Engineer: The target is a bacterial SRPBCC domain-containing protein, or possibly one domain of it.

Its sequence: MQELFVRADITIKAPAVKVWDALVNPAVTRQYMFGCDVVSDWKIGSPVLWKGVANGKEVTFVKGYLLKLEPEKLLQYTTIDPNSDIEDIPANYLTVTYELKSSGNQTELHVSQGDYSKVAQGQKRYEDTKNGGWDMILSKIKEIVEQN

The starting 94-residue minibinder: SKEIEEIIKELEKILKELKNKKDPISAEKAKKKISKIEEKLRKIYEEEKDESLRKMIKDSIDLAIFMKMFDGRLLLIHGTEYLIKLLKKLKKKL

Predicted complex (target, then binder):
């Protein structure tokens, strides 16, 4: 069966510890995720939530579960929008994977999201996502991390 | 400047339609309207020469692109509100 993943990568002129901080620290995620905080205790199997504000109230916009955590190297968690019309069952969660590779004073950051071939509305969600959204997010992470 | 004010008004209308409790616009229809906003922003970006203003327009375009990834109305409400905020900040600089 063929996989269907959106992938993007970027080189950031900063050490892996700073790039990692941007992925797990809500004070940084607010800046590139348009005011949204990532919230987790970062234990395998625990929730990973993306929280923000709608109509003046705190809302969980994305939820999922932590699958893999290797500080400064690998972050993997599942995702679903609990407020969408997509059924909230394990089969419909997409997996987001961040991989960091240090090279001198630089970090290569790779992201993937999928497998869109296995989820409800997968082809539509893939088409919606493949058009540069992750490239834009990675560019904002680079800007923020390199300015600090 | 006048184009940015018109875009803000369009977004406020989309936001009202997203928030309609009785007959809310669907996520798919809202995303199509946001895509048209993105097109208008790209035209403004291509014509703008000031790098600081170009950066602010690009940030708005980037959010519009990111919103295509959203599956639900609440996330689209959040994105639309944030986009209005970005454009109002841009308008103050014009």
């Amino acid at each position: 069966m063929q996989e269907l993943f959106v992938r993007a990568d970027i080189t950031i002129k900063a050490p892996a510890v700073k790039v990692w901080d941007a992925l797990v620290n809500p004070a940084v995620t607010r800046q590139y995720m348009f005011g949204c905080d990532v919230v987790s205790d970062w234990k395998i199997g625990s929730p990973v939530l993306w929280k923000g504000v709608a109509n003046g109230k705190e809302v969980t916009f994305v939820k999922g579960y932590l699958l893999k955590l290797e500080p400064e190297k690998l972050l993997q968690y599942t995702t679903i929008d609990p407020n969408s019309d997509i059924e909230d069952i394990p089969a419909n969660y997409l997996t987001v994977t961040y991989e960091l590779k240090s090279s001198g004073n630089q970090t290569e950051l790779h992201v993937s999201q999928g497998d869109y071939s296995k989820v409800a509305q997968g082809q539509k969600r893939y088409e919606d996502t493949k058009n540069g959204g992750w490239d834009m997010i990675l560019s904002k992470i680079k800007e923020i991390v390199e300015q600090n | 400047s006048k184009e940015i004010e018109e875009i803000i008004k369009e977004l406020e209308k989309i936001l009202k339609e997203l928030k309609n409790k009785k007959d809310p616009i669907s996520a798919e229809k809202a995303k199509k309207k946001i895509s048209k906003i993105e097109e208008k922003l790209r035209k403004i970006y291509e014509e703008e020469k000031d790098e600081s203003l170009r950066k602010m327009i690009k940030d708005s375009i980037d959010l519009a692109i990111f919103m295509k990834m959203f599956d639900g109305r609440l996330l689209l409400i959040h994105g639309t509100e944030y986009l209005i905020k970005l454009l109002k900040k841009l308008k103050k600089k014009l």

Where do they meet?

Analyst: The binder's third and fourth helices cover a hydrophobic patch that includes target Met33, Phe34, Phe61, Met136 and Ile137, bordered by charged Lys124, Asp128 and Lys140. All structures and binding outcomes here are computed predictions, not experimental measurements.

Engineer: What happens with Leu63→Gln/His78→Phe in the binder? Leu63 touches target Phe34, while His78 hydrogen-bonds to the target backbone at Phe34 and Val53.

Analyst: This mutant is predicted to bind worse than the start. Gln63 keeps its contact and Phe78 rests against target Phe61, but the hydrogen bonds vanish, a likely cost of a ring without nitrogens.

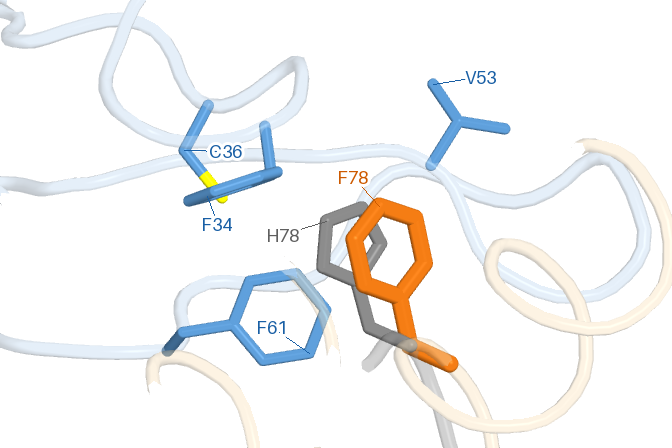
His78→Phe near target Phe34, Val53 and Phe61, with the old side chain gray, the new one orange and target residues blue. Only one of the repeated predictions is pictured each time, with dashes for its possible hydrogen bonds; a bond that most other predictions lack is treated as absent in the text.

Engineer: And Phe66→Asp/Leu74→Phe? Phe66, on helix 3, nestles among target Met33, Phe34, Met136 and Ile137; Leu74 meets target Phe61 and Asn83.

Analyst: Predicted binding weakens greatly, and the binder cannot be placed reliably. Burying a charge in the hydrophobic patch is a plausible cause, though Phe74 may contribute.

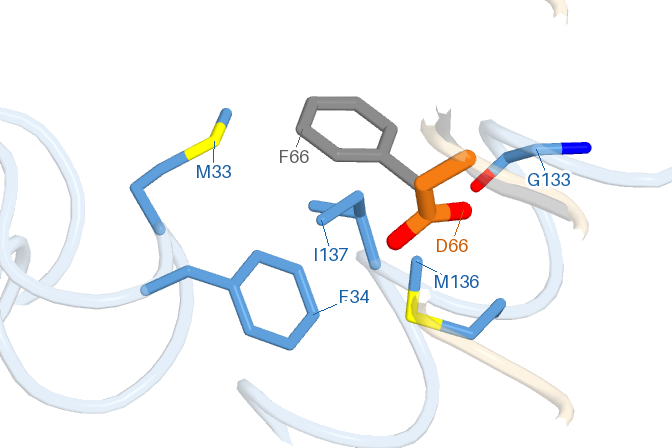
Phe66→Asp overlaid on the earlier pose, near target Met33, Phe34, Met136 and Ile137.

Engineer: What about Phe66→Ala/Glu81→His, replacing that same ring and a helix 4 glutamate that grazes target Val53 through Asn55?

Analyst: It is inferior by the score. Ala66 reaches only target Phe34, and His81 has no lasting contact. Alanine probably leaves the patch underfilled.

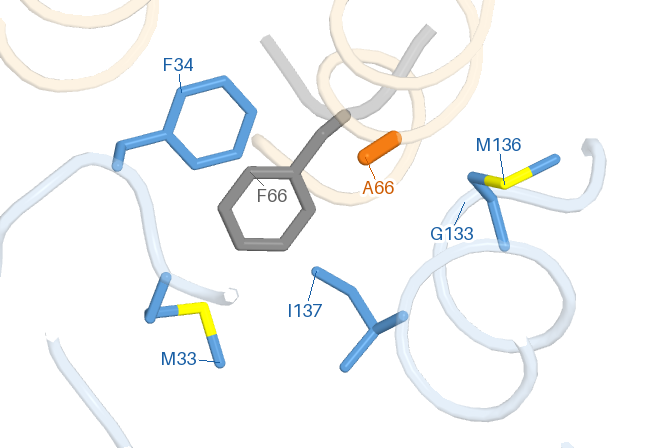
Phe66→Ala beside target Met33, Phe34, Met136 and Ile137.

Engineer: How does Lys55→Leu/Asp71→Arg fare? Lys55 forms a salt bridge with target Glu143, and Asp71, in a loop, with target Arg125.

Analyst: Predicted binding is about level, so the start stays. Leu55 loses its bridge, while Arg71 pairs with target Asp128 and hydrogen-bonds to Gln121, but sits near positive Lys124 and Arg125. Gains and losses may cancel.

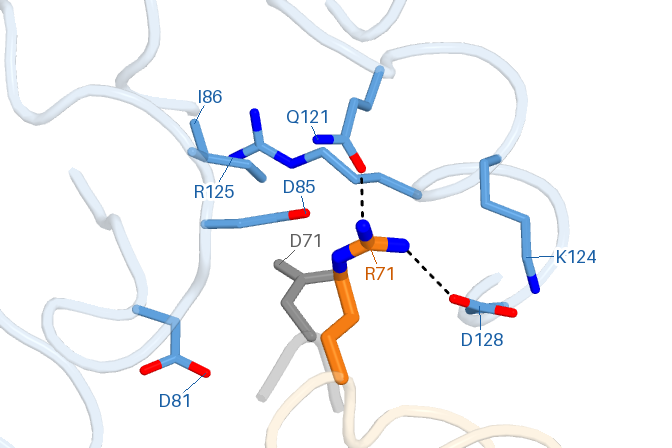
Asp71→Arg among target Gln121, Lys124, Arg125 and Asp128.

Engineer: And Ala30→Phe/Phe66→Tyr? Ala30, on helix 2, has no stable target contact; Phe66 occupies the hydrophobic patch.

Analyst: The pair is predicted to strengthen binding and becomes the best design so far. Tyr66 keeps the same partners, Phe30 gains none, and binder Glu28 loses its bridge to target Lys124, so the contacts don't explain the gain.

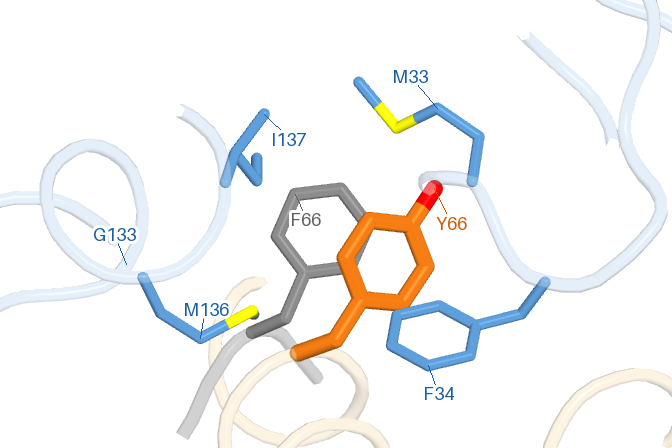
Phe66→Tyr against target Met33, Phe34, Met136 and Ile137.

Engineer: On that design, what does Glu28→Asp/Leu41→Phe do? Neither helix 2 residue now touches the target consistently.

Analyst: It is superior by the score, and both swaps carry forward. Asp28 restores the bridge to target Lys124, which may help. Phe41 makes no steady target contact but could matter within the binder.

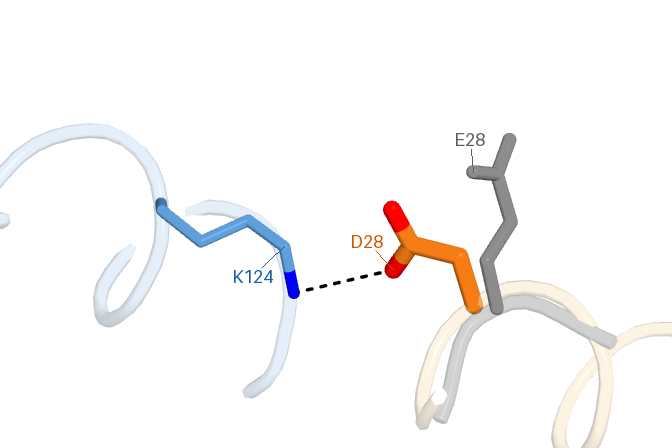
Glu28→Asp beside target Lys124.

Engineer: What of Lys68→Gly/Glu81→Lys? Lys68 brushes target Asp128, and Glu81 now hydrogen-bonds to the backbone of target Asn55.

Analyst: This mutant is predicted to bind far worse. Lys81 still bonds to Asn55, but binder Tyr66 and Leu74 lose target Ile137 and Asn83, respectively. Flexible glycine may destabilize helix 3, though the charge reversal could also hurt.

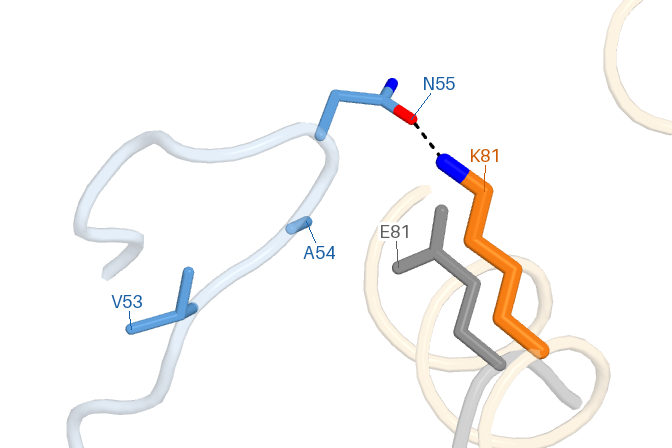
Glu81→Lys near target Val53, Ala54 and Asn55.

Engineer: And Tyr66→Phe/His78→Tyr? Tyr66 covers the hydrophobic patch, and His78 holds the target backbone at Phe34 and Val53.

Analyst: The score hardly moves, so neither is kept. Phe66 loses target Ile137. Tyr78 retains the bond to target Phe34 and packing against Cys36 and Phe61, suggesting that another polar ring can stand in for histidine.

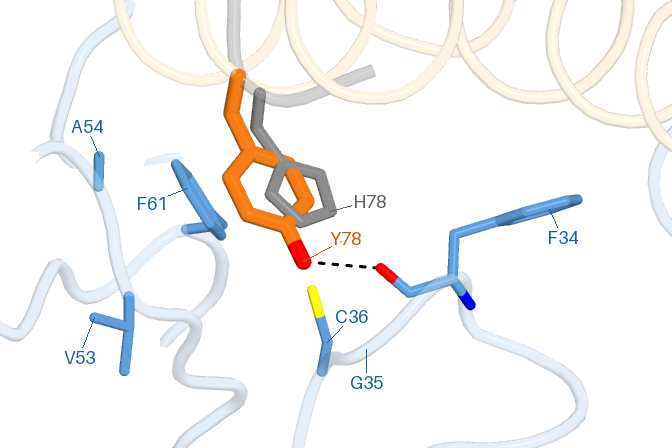
His78→Tyr among target Phe34, Cys36, Val53 and Phe61.

Engineer: Suppose the pairing is Tyr66→Phe/Gly79→Leu. Gly79, on helix 4, has no regular target partner.

Analyst: That is predicted to bind better, making it the best design so far. Phe66 keeps the patch contacts, Leu79 grazes target Phe34, and binder His78 and Tyr82 gain target Gly35. Replacing glycine may steady the helix, although that swap never appears alone.

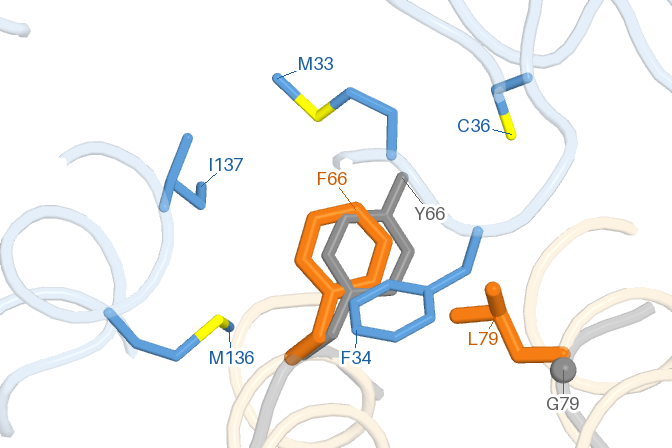
Tyr66→Phe/Gly79→Leu near target Met33, Phe34, Met136 and Ile137.

Engineer: How about Asp59→Tyr/His78→Ser? Asp59 pairs with target Lys140; His78 adds packing against target Gly35, Val53 and Phe61 to its backbone bonds.

Analyst: These swaps are predicted to weaken binding sharply. Tyr59 lies against target Phe34 and Lys140 without a salt bridge. Ser78 bonds to target Val53 and touches Ala54, but loses Phe34 and Phe61. Both the missing charge and the missing ring may matter.

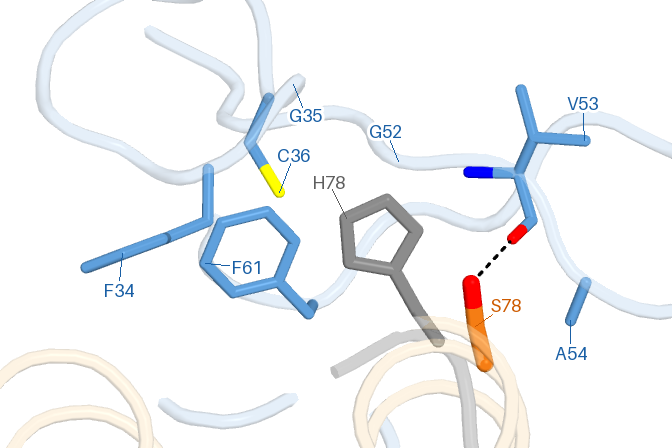
His78→Ser near target Phe34, Val53, Ala54 and Phe61.

Engineer: And Lys31→Tyr/Leu63→Met? Lys31, on helix 2, bridges to target Asp128, while Leu63 leans on target Phe34.

Analyst: By the score, it is inferior. Both replacements touch those same partners, but neutral tyrosine cannot form the salt bridge, which may account for the decline.

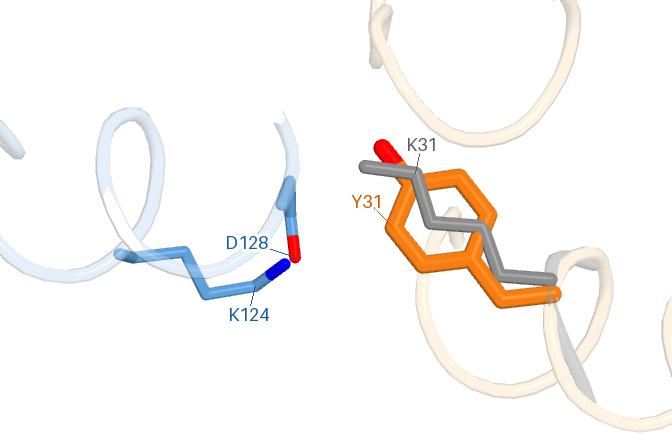
Lys31→Tyr beside target Lys124 and Asp128.

Engineer: What follows from Asp62→Ile/Glu81→Ile? Asp62, on helix 3, touches target Met136 and pairs with Lys140; Glu81 skims target Val53 through Asn55.

Analyst: Binding is predicted to be much weaker. Ile62 contacts target Phe34, Met136 and Lys140, and Ile81 has no steady partner. The added hydrophobic contact seems a poor substitute for the charge pair.

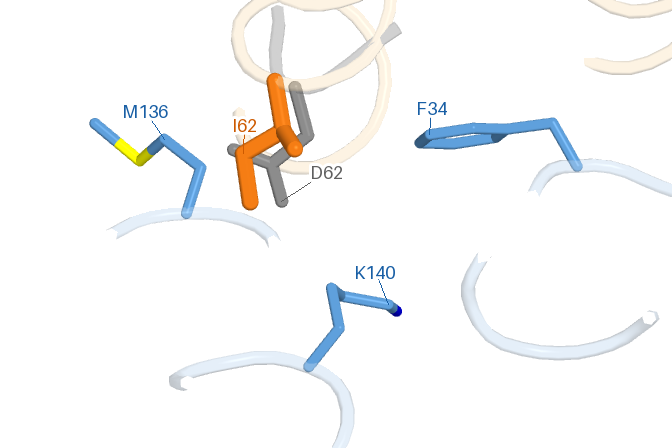
Asp62→Ile among target Phe34, Met136 and Lys140.

Engineer: And Leu75→Tyr/Tyr82→Val on helix 4? Leu75 meets target Phe61, and Tyr82 covers target Phe34 and Gly35.

Analyst: It is far inferior by the score. Tyr75 keeps target Phe61, adds Cys36 and bonds to the Met33 backbone, but Val82 scarcely reaches target Phe34. Uncovering that residue may outweigh the additions.

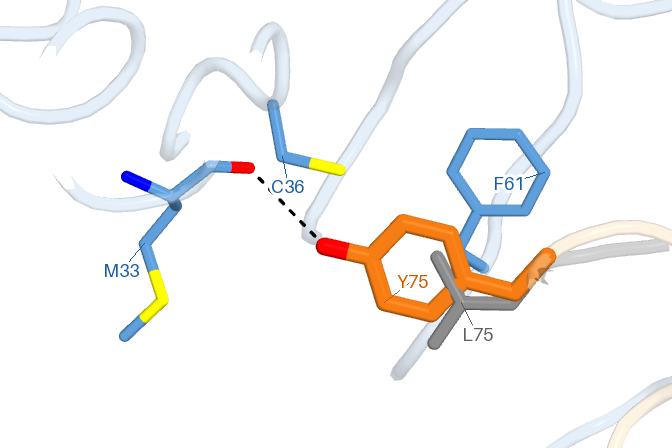
Leu75→Tyr beside target Met33, Cys36 and Phe61.

Engineer: What about Asp62→Trp/Leu63→Phe, replacing partners of target Lys140 and Phe34, respectively?

Analyst: The mutant is predicted to bind much worse. Trp62 touches target Met136 but loses Lys140, while Phe63 stays on target Phe34. Binder Ile65, Met69 and Leu74 each lose a hydrophobic contact, so extra bulk may compound the lost bridge.

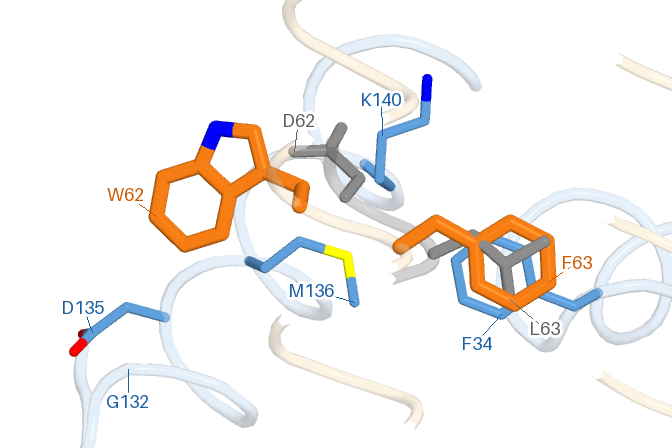
Asp62→Trp/Leu63→Phe near target Phe34, Met136 and Lys140.

Engineer: And Lys19→Ile/Ile65→Tyr? Lys19, on helix 1, hydrogen-bonds to target Asn55; Ile65 rests against target Met136.

Analyst: This is predicted to weaken binding. Ile19 touches Asn55 without bonding, and Tyr65 trades Met136 for a bond to the backbone of target Asn131. Binder Asp28 and Lys31 also lose their salt bridges, probably adding to the cost.

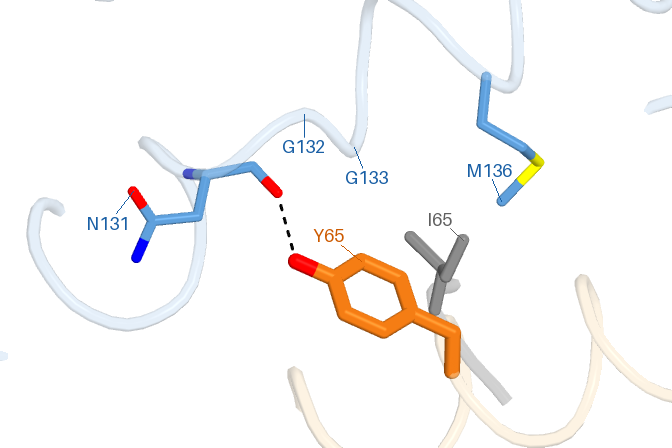
Ile65→Tyr near target Asn131 and Met136.

Engineer: Which design is best overall?

Analyst: The one carrying Glu28→Asp/Ala30→Phe/Leu41→Phe/Gly79→Leu, with Phe66 restored. It is predicted to bind far better than the start, with a confidently modelled interface.

Its sequence: SKEIEEIIKELEKILKELKNKKDPISADKFKKKISKIEEKFRKIYEEEKDESLRKMIKDSIDLAIFMKMFDGRLLLIHLTEYLIKLLKKLKKKL

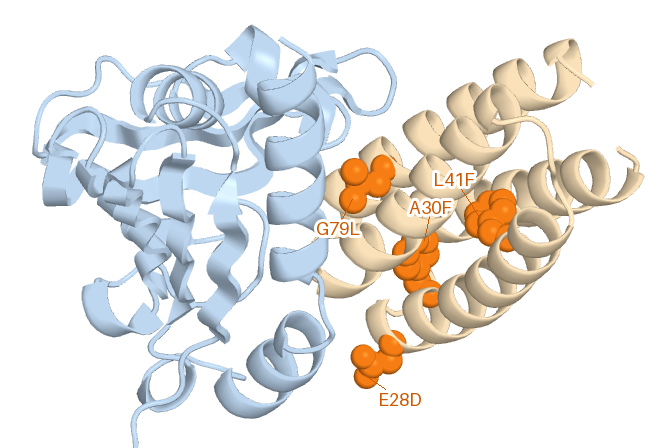
The final complex, with the target pale blue, the binder pale orange and side chains that differ from the start as orange spheres.

Engineer: So what does this target want from a binder?

Analyst: The predictions favor an aromatic ring at binder position 66 for the hydrophobic patch, and a hydrogen-bonding ring, histidine or tyrosine, at 78. Around them, binder Leu63 and Tyr82 cover target Phe34, Ile65 meets target Met136, and Leu74 and Leu75 meet target Phe61.

At the rim, they favor acids at 59 and 62 facing target Lys140, an acid at 28 facing target Lys124, and lysine at 31 facing target Asp128. Larger hydrophobic residues at 30, 41 and 79 accompany the gains, perhaps by supporting the fold.

Because the swaps come in pairs, individual roles remain inferences. Still, the predictions argue against small or charged residues at 66, shrinking 78 or 82, putting glycine in helix 3, and trading the acids near target Lys140 for hydrophobic bulk.